# Reshaping a helical minibinder against an anti-sigma factor antagonist

The starting design is a 63-residue minibinder that lays two helices across an anti-sigma factor antagonist from a Thermoleophilaceae bacterium.

Target: MKLFSVEIAQRDGGIDVALSGEIDLSTIEELQERLKTPLEDDPGLIVLDLREVSFLDSSGLRLILRLNKRQEEGGGRLVLVRGGRRVARVLEVTGTDRQLEQVDDPAEIAAP

Starting binder: PPPKGKLTREEERRLARLFRILREYNPRAEAAGLTEEEERRLVEEFRRKFAPLRERIYASLDD

The binder's first helix runs from the target's Ser58 and Phe55 to its Arg86 and Arg89. The second crosses the target's Val93 and Thr94 and ends near its Leu65 and Lys69, and salt bridges flank the nonpolar middle. All structures and outcomes here are computed, with nothing measured in the lab. Substitutions always refer to the binder.

## Y25H and S60N

The binder's Tyr25 rests against the target's Arg89, while Ser60 only grazes the target's Arg62 and Arg66. This variant's predicted affinity sinks far below that of the starting design. It has no reliable pose, so new contacts cannot be read. Histidine may give the arginine too little surface to lie on, though either substitution could be responsible.

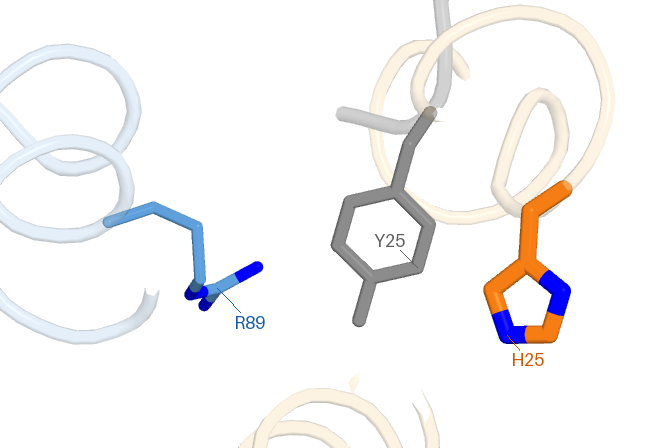
Y25H, laid onto the earlier pose beside the target's Arg89, with the old side chain gray, the new one orange and target residues blue. Dashes in these pictures mark polar contacts in a single prediction; only those that persist from model to model count as bonds in the text.

## R23M and E39P

The binder's Arg23 pairs with the target's Glu22 and Asp24 and leans on its Phe55, and Glu39 pairs with the target's Arg89. The notable result is a severe predicted weakening of binding. The binder finds no dependable placement. Both charges are gone, and proline may also disturb the second helix.

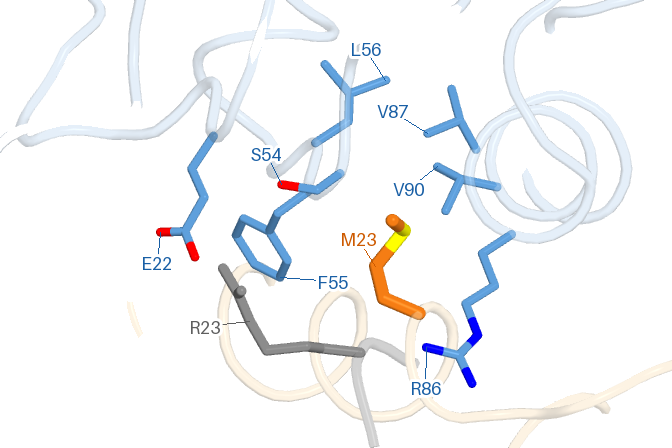
R23M with the target's Glu22, Phe55 and Arg86 among the surrounding residues.

## F19V and F46Y

The binder's Phe19 covers the target's Phe55 through Ser58 and its Val90, and Phe46 sits on the target's Val93. The computed verdict is a large loss. The pose is again uncertain. Valine probably leaves a gap under the first helix, and tyrosine may bring a hydroxyl into nonpolar surroundings.

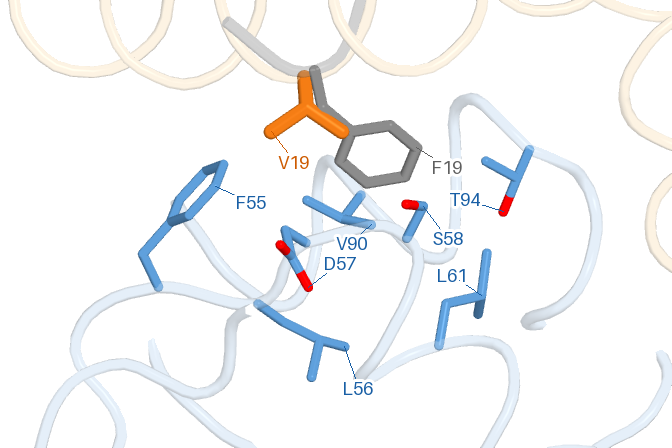
F19V with target residues including Phe55, Asp57, Ser58 and Val90.

## Y25M and R54K

The binder's Tyr25 lies on the target's Arg89, and Arg54 brushes the target's Thr94 and Gly95. Modelled affinity falls well short of the starting design's, and no trustworthy pose emerges. Both variants lacking Tyr25 suffer, which suggests its ring matters, but neither isolates it.

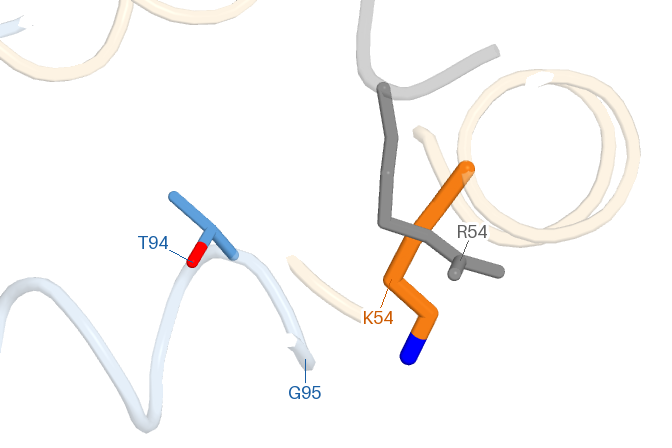
R54K near the target's Thr94 and Gly95.

## N26L and Y58L

The binder's Asn26 touches the target's Arg86 and hydrogen-bonds to its Arg89, while Tyr58 lies against the target's Leu65, Thr96 and Gln99. This pair deserves attention because it greatly improves predicted binding.

Leu26 now rests on both arginines, and the binder's Glu30 reaches the target's Arg86. Arginine has a long hydrocarbon stem that leucine can cover, and leucine also favors a helix more than asparagine does. Leu58 makes less contact than the tyrosine did, so the contacts show no benefit there. The credit cannot be divided, and both substitutions carry forward in the best design so far.

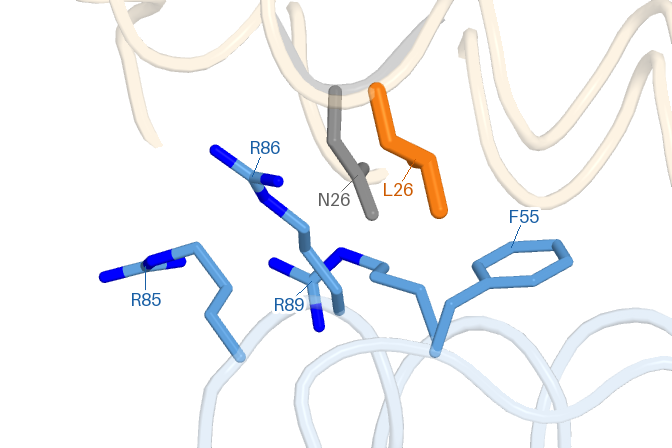
N26L with the target's Phe55, Arg85, Arg86 and Arg89.

## L26V and S60E

The binder's Leu26 covers the target's Arg86 and Arg89, and Ser60 sits at the fringe of the target's Arg62 and Arg66. The prediction comes out as a loss.

Val26 keeps both arginines and adds the target's Arg85, and Glu60 pairs with the target's Arg62. However, the binder's Glu30 loses the target's Arg86, and Arg23 loses the target's Asp24. The shorter, beta-branched valine may seat the first helix less well.

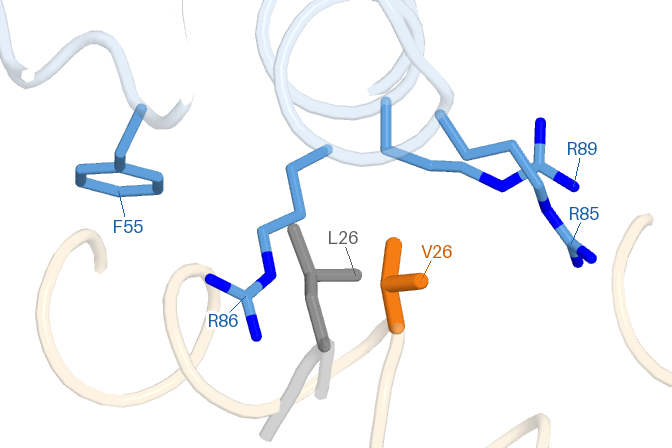
L26V with the target's Phe55, Arg85, Arg86 and Arg89.

## P27D and F50Y

The binder's Pro27 touches the target's Arg86, and Phe50 spans the target's Val93 and Thr94. This variant's predicted affinity rises above that of the best design so far.

Asp27 forms a salt bridge with the target's Arg86, and Tyr50 stays on its Thr94. The binder's Leu26 trades the target's Arg86 for Phe55, while Phe19 lets go of the target's Phe55 and Val90. The new charge pair is a plausible cause, though tyrosine may contribute. Both substitutions are kept, and this becomes the best design so far.

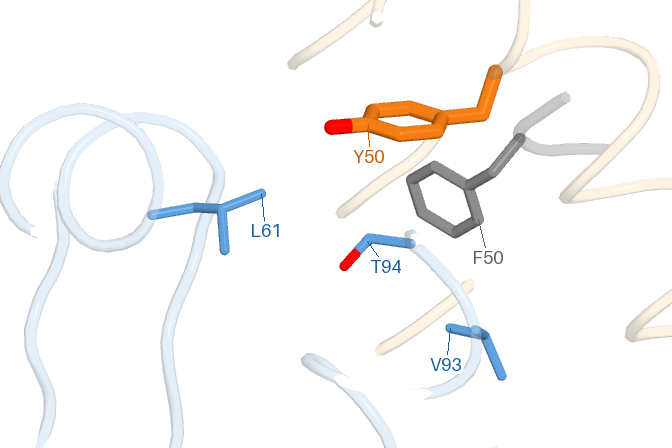
F50Y with the target's Leu61, Val93 and Thr94.

## E12R and L61F

The binder's Glu12 pairs with the target's Arg62, and its Leu61 nestles against the target's Leu65 and Arg66. Together the substitutions are expected to impair binding badly. Arg12 finds no lasting partner, and Phe61 retains only the target's Leu65. Reversing the charge probably sets up repulsion, and the ring may fit less well than leucine.

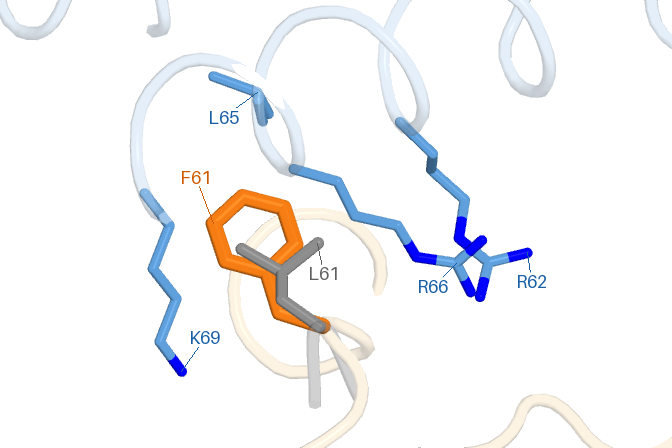
L61F with the target's Arg62, Leu65, Arg66 and Lys69.

## Y50R and L58M

The binder's Tyr50 sits on the target's Thr94, and Leu58 just reaches the target's Gln99. The computed result is a heavy loss. Met58 makes fuller contact with that glutamine, but Arg50 disengages and the binder's Phe46 loses the target's Thr94. A charged side chain probably suits this largely nonpolar patch poorly.

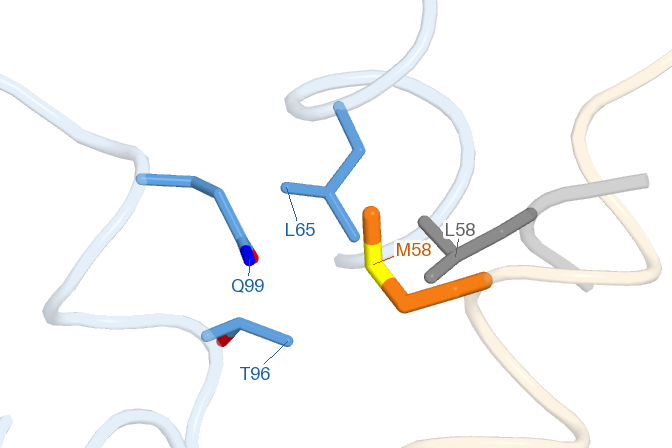
L58M with the target's Leu65, Thr96 and Gln99.

## L22G and Y50F

The binder's Leu22 covers the target's Val90 and Val93, with Tyr50 on the target's Thr94. Predicted affinity drops far below the best design so far. Phe50 regains the target's Val93, but Gly22 holds nothing. Since phenylalanine served at 50 in earlier designs, glycine is the likelier cause, removing nonpolar bulk and loosening the helix.

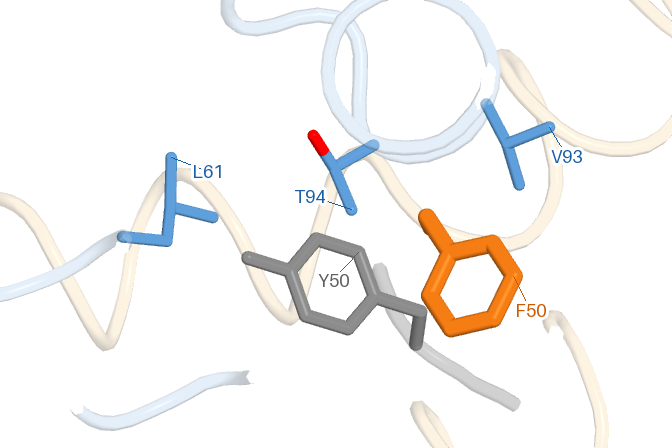
Y50F with the target's Leu61, Val93 and Thr94.

## R23E and R54S

The binder's Arg23 pairs with the target's Glu22 and touches its Phe55, but lies close to the like charge of its Arg86. Arg54 hydrogen-bonds to the target's Thr94 backbone and Gln99. The pair is instructive because it sharply weakens modelled binding.

Glu23 bridges to the target's Arg86 at the expense of its Glu22. Ser54 keeps the backbone bond but loses the target's Gln99, and the binder's Glu12 loses its salt bridge. Relieving one repulsion apparently does not repay these losses.

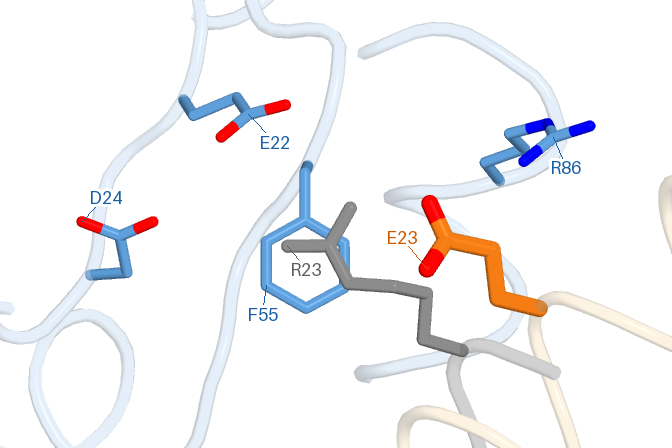
R23E with the target's Glu22, Asp24, Phe55 and Arg86.

## I57R and D62E

The binder's Ile57 leans on the target's Arg62, while Asp62 pairs with the target's Lys69, close to its Glu73. The predicted verdict is a large loss. Arg57 makes no stable contact, and Glu62 only skims the lysine. The target's arginine may repel the new one, and the longer acid may be poorly placed for the salt bridge.

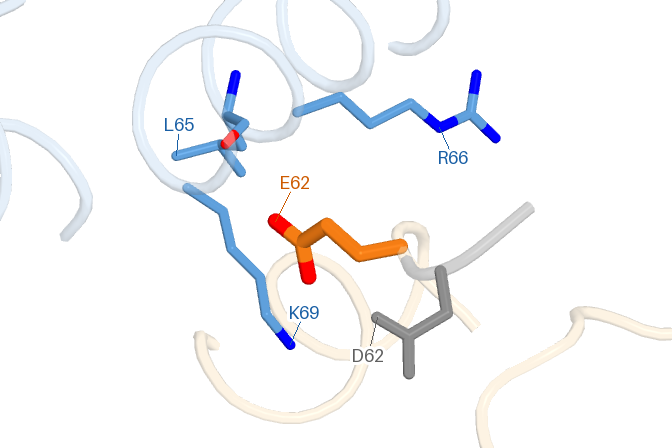
D62E with the target's Leu65, Arg66 and Lys69.

## D27F and L61K

The binder's Asp27 pairs with the target's Arg86, and its Leu61 rests on the target's Leu65 and Arg66. Affinity is expected to fall below the best design so far. Phe27 still lies against Arg86, without the charge pair, and Lys61 comes away from the target. Lysine is probably a poor match for this nonpolar, positively charged spot.

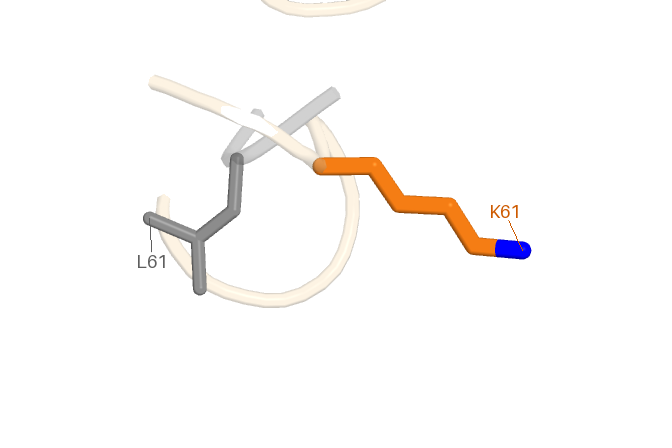
L61K, with the old binder laid onto the new pose and no target residue near enough to be drawn.

## E12W and L15Q

The binder's Glu12 bridges to the target's Arg62, and Leu15 sits on the target's Ser58. These substitutions markedly impair predicted binding. Trp12 finds the target's Leu25 instead, and Gln15 hardly reaches the serine. The new nonpolar contact seems too little to replace a salt bridge and leucine's fit.

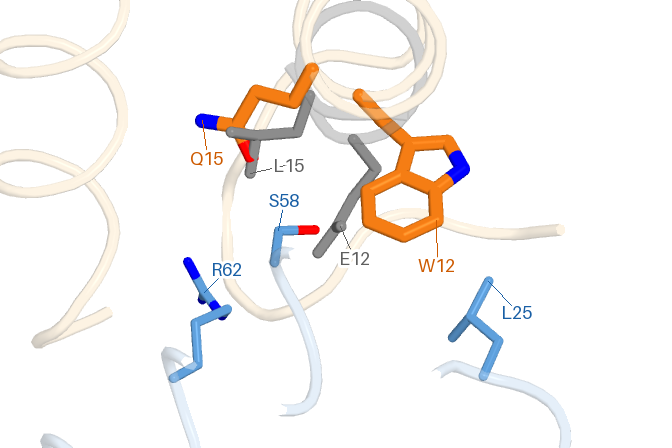
L15Q and E12W with the target's Leu25, Ser58 and Arg62.

## E12Q and L15F

Again the binder's Glu12 starts on the target's Arg62, and Leu15 on the target's Ser58. The computed outcome is a large loss. Phe15 keeps the serine contact, but Gln12 has no steady partner. Glutamine is close to glutamate in shape, which points to the missing charge, although the bulkier Phe15 may share the blame.

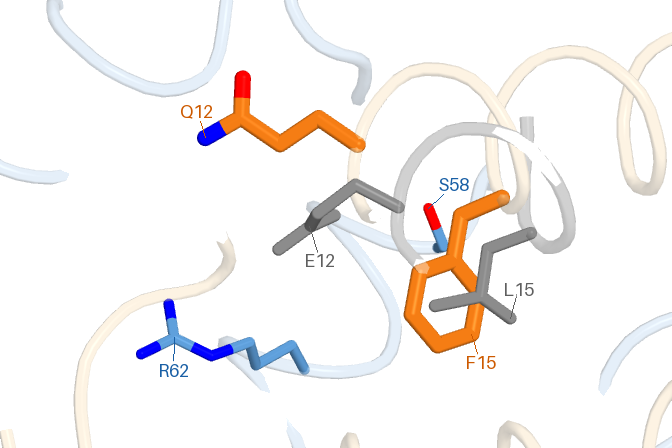
L15F and E12Q with the target's Ser58 and Arg62.

## L15F and R47Y

The binder's Leu15 touches the target's Ser58, while Arg47 lies on the target's Val93 and hydrogen-bonds to the backbone there and at Glu92. Modelled affinity sinks far beneath the best design so far.

Phe15 now makes only glancing contact, and Tyr47 keeps the packing but not the hydrogen bonds. Arginine probably suits the carbonyls exposed at the end of this target helix. Phe15 has now appeared in two large losses, so it remains suspect too.

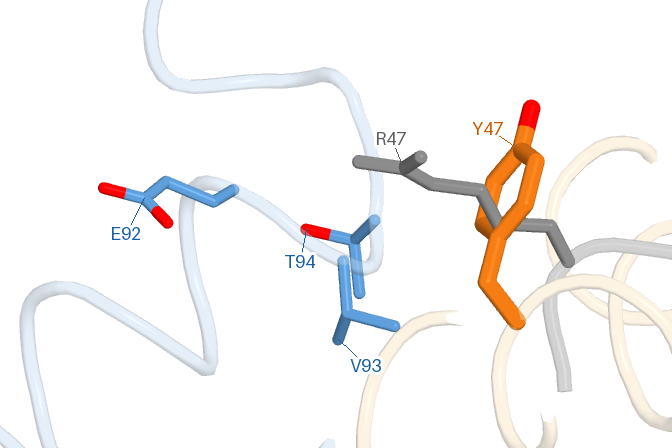
R47Y with the target's Glu92, Val93 and Thr94.

## L22I and R23D

The binder's Leu22 lies on the target's Val90 and Val93, and Arg23 meets the target's Glu22 and Phe55, near its Arg86. The telling result is much weaker predicted binding.

Ile22 loses both valines, suggesting that shape matters here as well as hydrophobicity. Asp23 pairs with the target's Arg86, as glutamate did. Every variant replacing Arg23 fares badly, consistent with a need for its bridge to the target's Glu22, though none changes it alone.

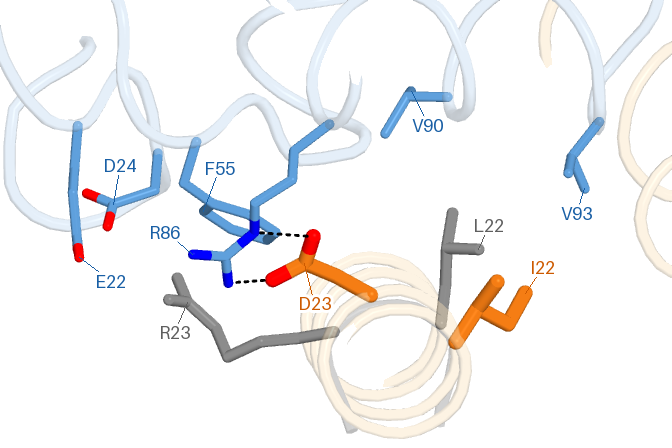
R23D and L22I with the target's Glu22, Asp24, Phe55, Arg86, Val90 and Val93.

## Y50M and I57M

The binder's Tyr50 rests on the target's Thr94, and Ile57 on the target's Arg62. The predicted verdict is a loss. Met50 adds the target's Val93 and Met57 adds the target's Leu61, yet the binder's Leu26, Phe46 and Arg54 each give up a contact. The contacts offer no clear explanation, though flexible methionines may hold the helix less firmly.

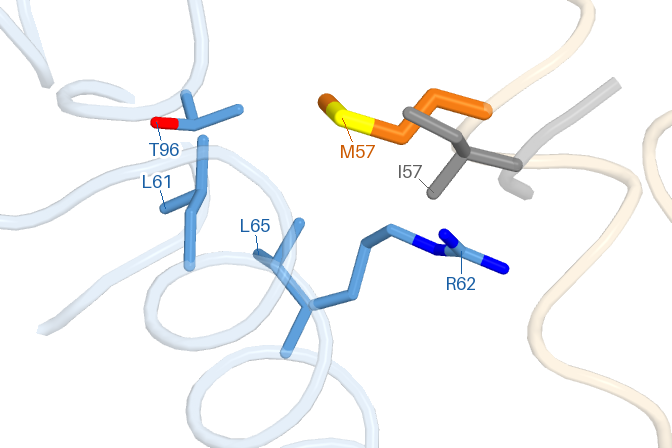
I57M with the target's Leu61, Arg62, Leu65 and Thr96.

## What this target wants from a binder

The best design overall carries N26L, P27D, F50Y and Y58L. It is predicted to bind far better than the start, with a confidently modelled interface.

Final binder: PPPKGKLTREEERRLARLFRILREYLDRAEAAGLTEEEERRLVEEFRRKYAPLRERILASLDD

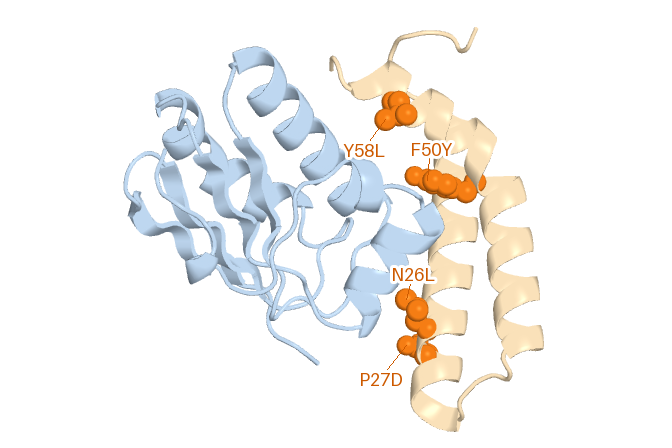
The final complex, with the target pale blue, the binder pale orange and side chains that differ from the start as orange spheres.

Because every variant changes two residues, preferences at single positions are inferences. The predictions favor a well-fitted nonpolar center: binder Leu15 and Phe19 over the target's Ser58, Leu22 on its Val90 and Val93, and aromatic rings at binder positions 46 and 50 over its Val93 and Thr94. The binder's Tyr25 and Leu26 attend the target's Arg89, while its Ile57 and Leu61 cover the target's Arg62, Leu65 and Arg66. Leucine serves at binder position 58 despite little contact.

Around the rim, the predictions favor matched charges. Binder acids at 12, 27 and 30, 39, and 62 meet the target's Arg62, Arg86, Arg89 and Lys69 respectively. Binder arginines are preferred at 23, for the target's Glu22, and at 47 and 54, for its backbone from Glu92 to Thr94.

The predictions argue against shrinking the binder's Phe19 or Leu22, removing the charge at 12 or 23, placing positive charge at 50, 57 or 61, and putting proline or glycine in mid-helix. A new salt bridge or extra packing does not ensure a predicted gain, especially when established contacts are lost along with it.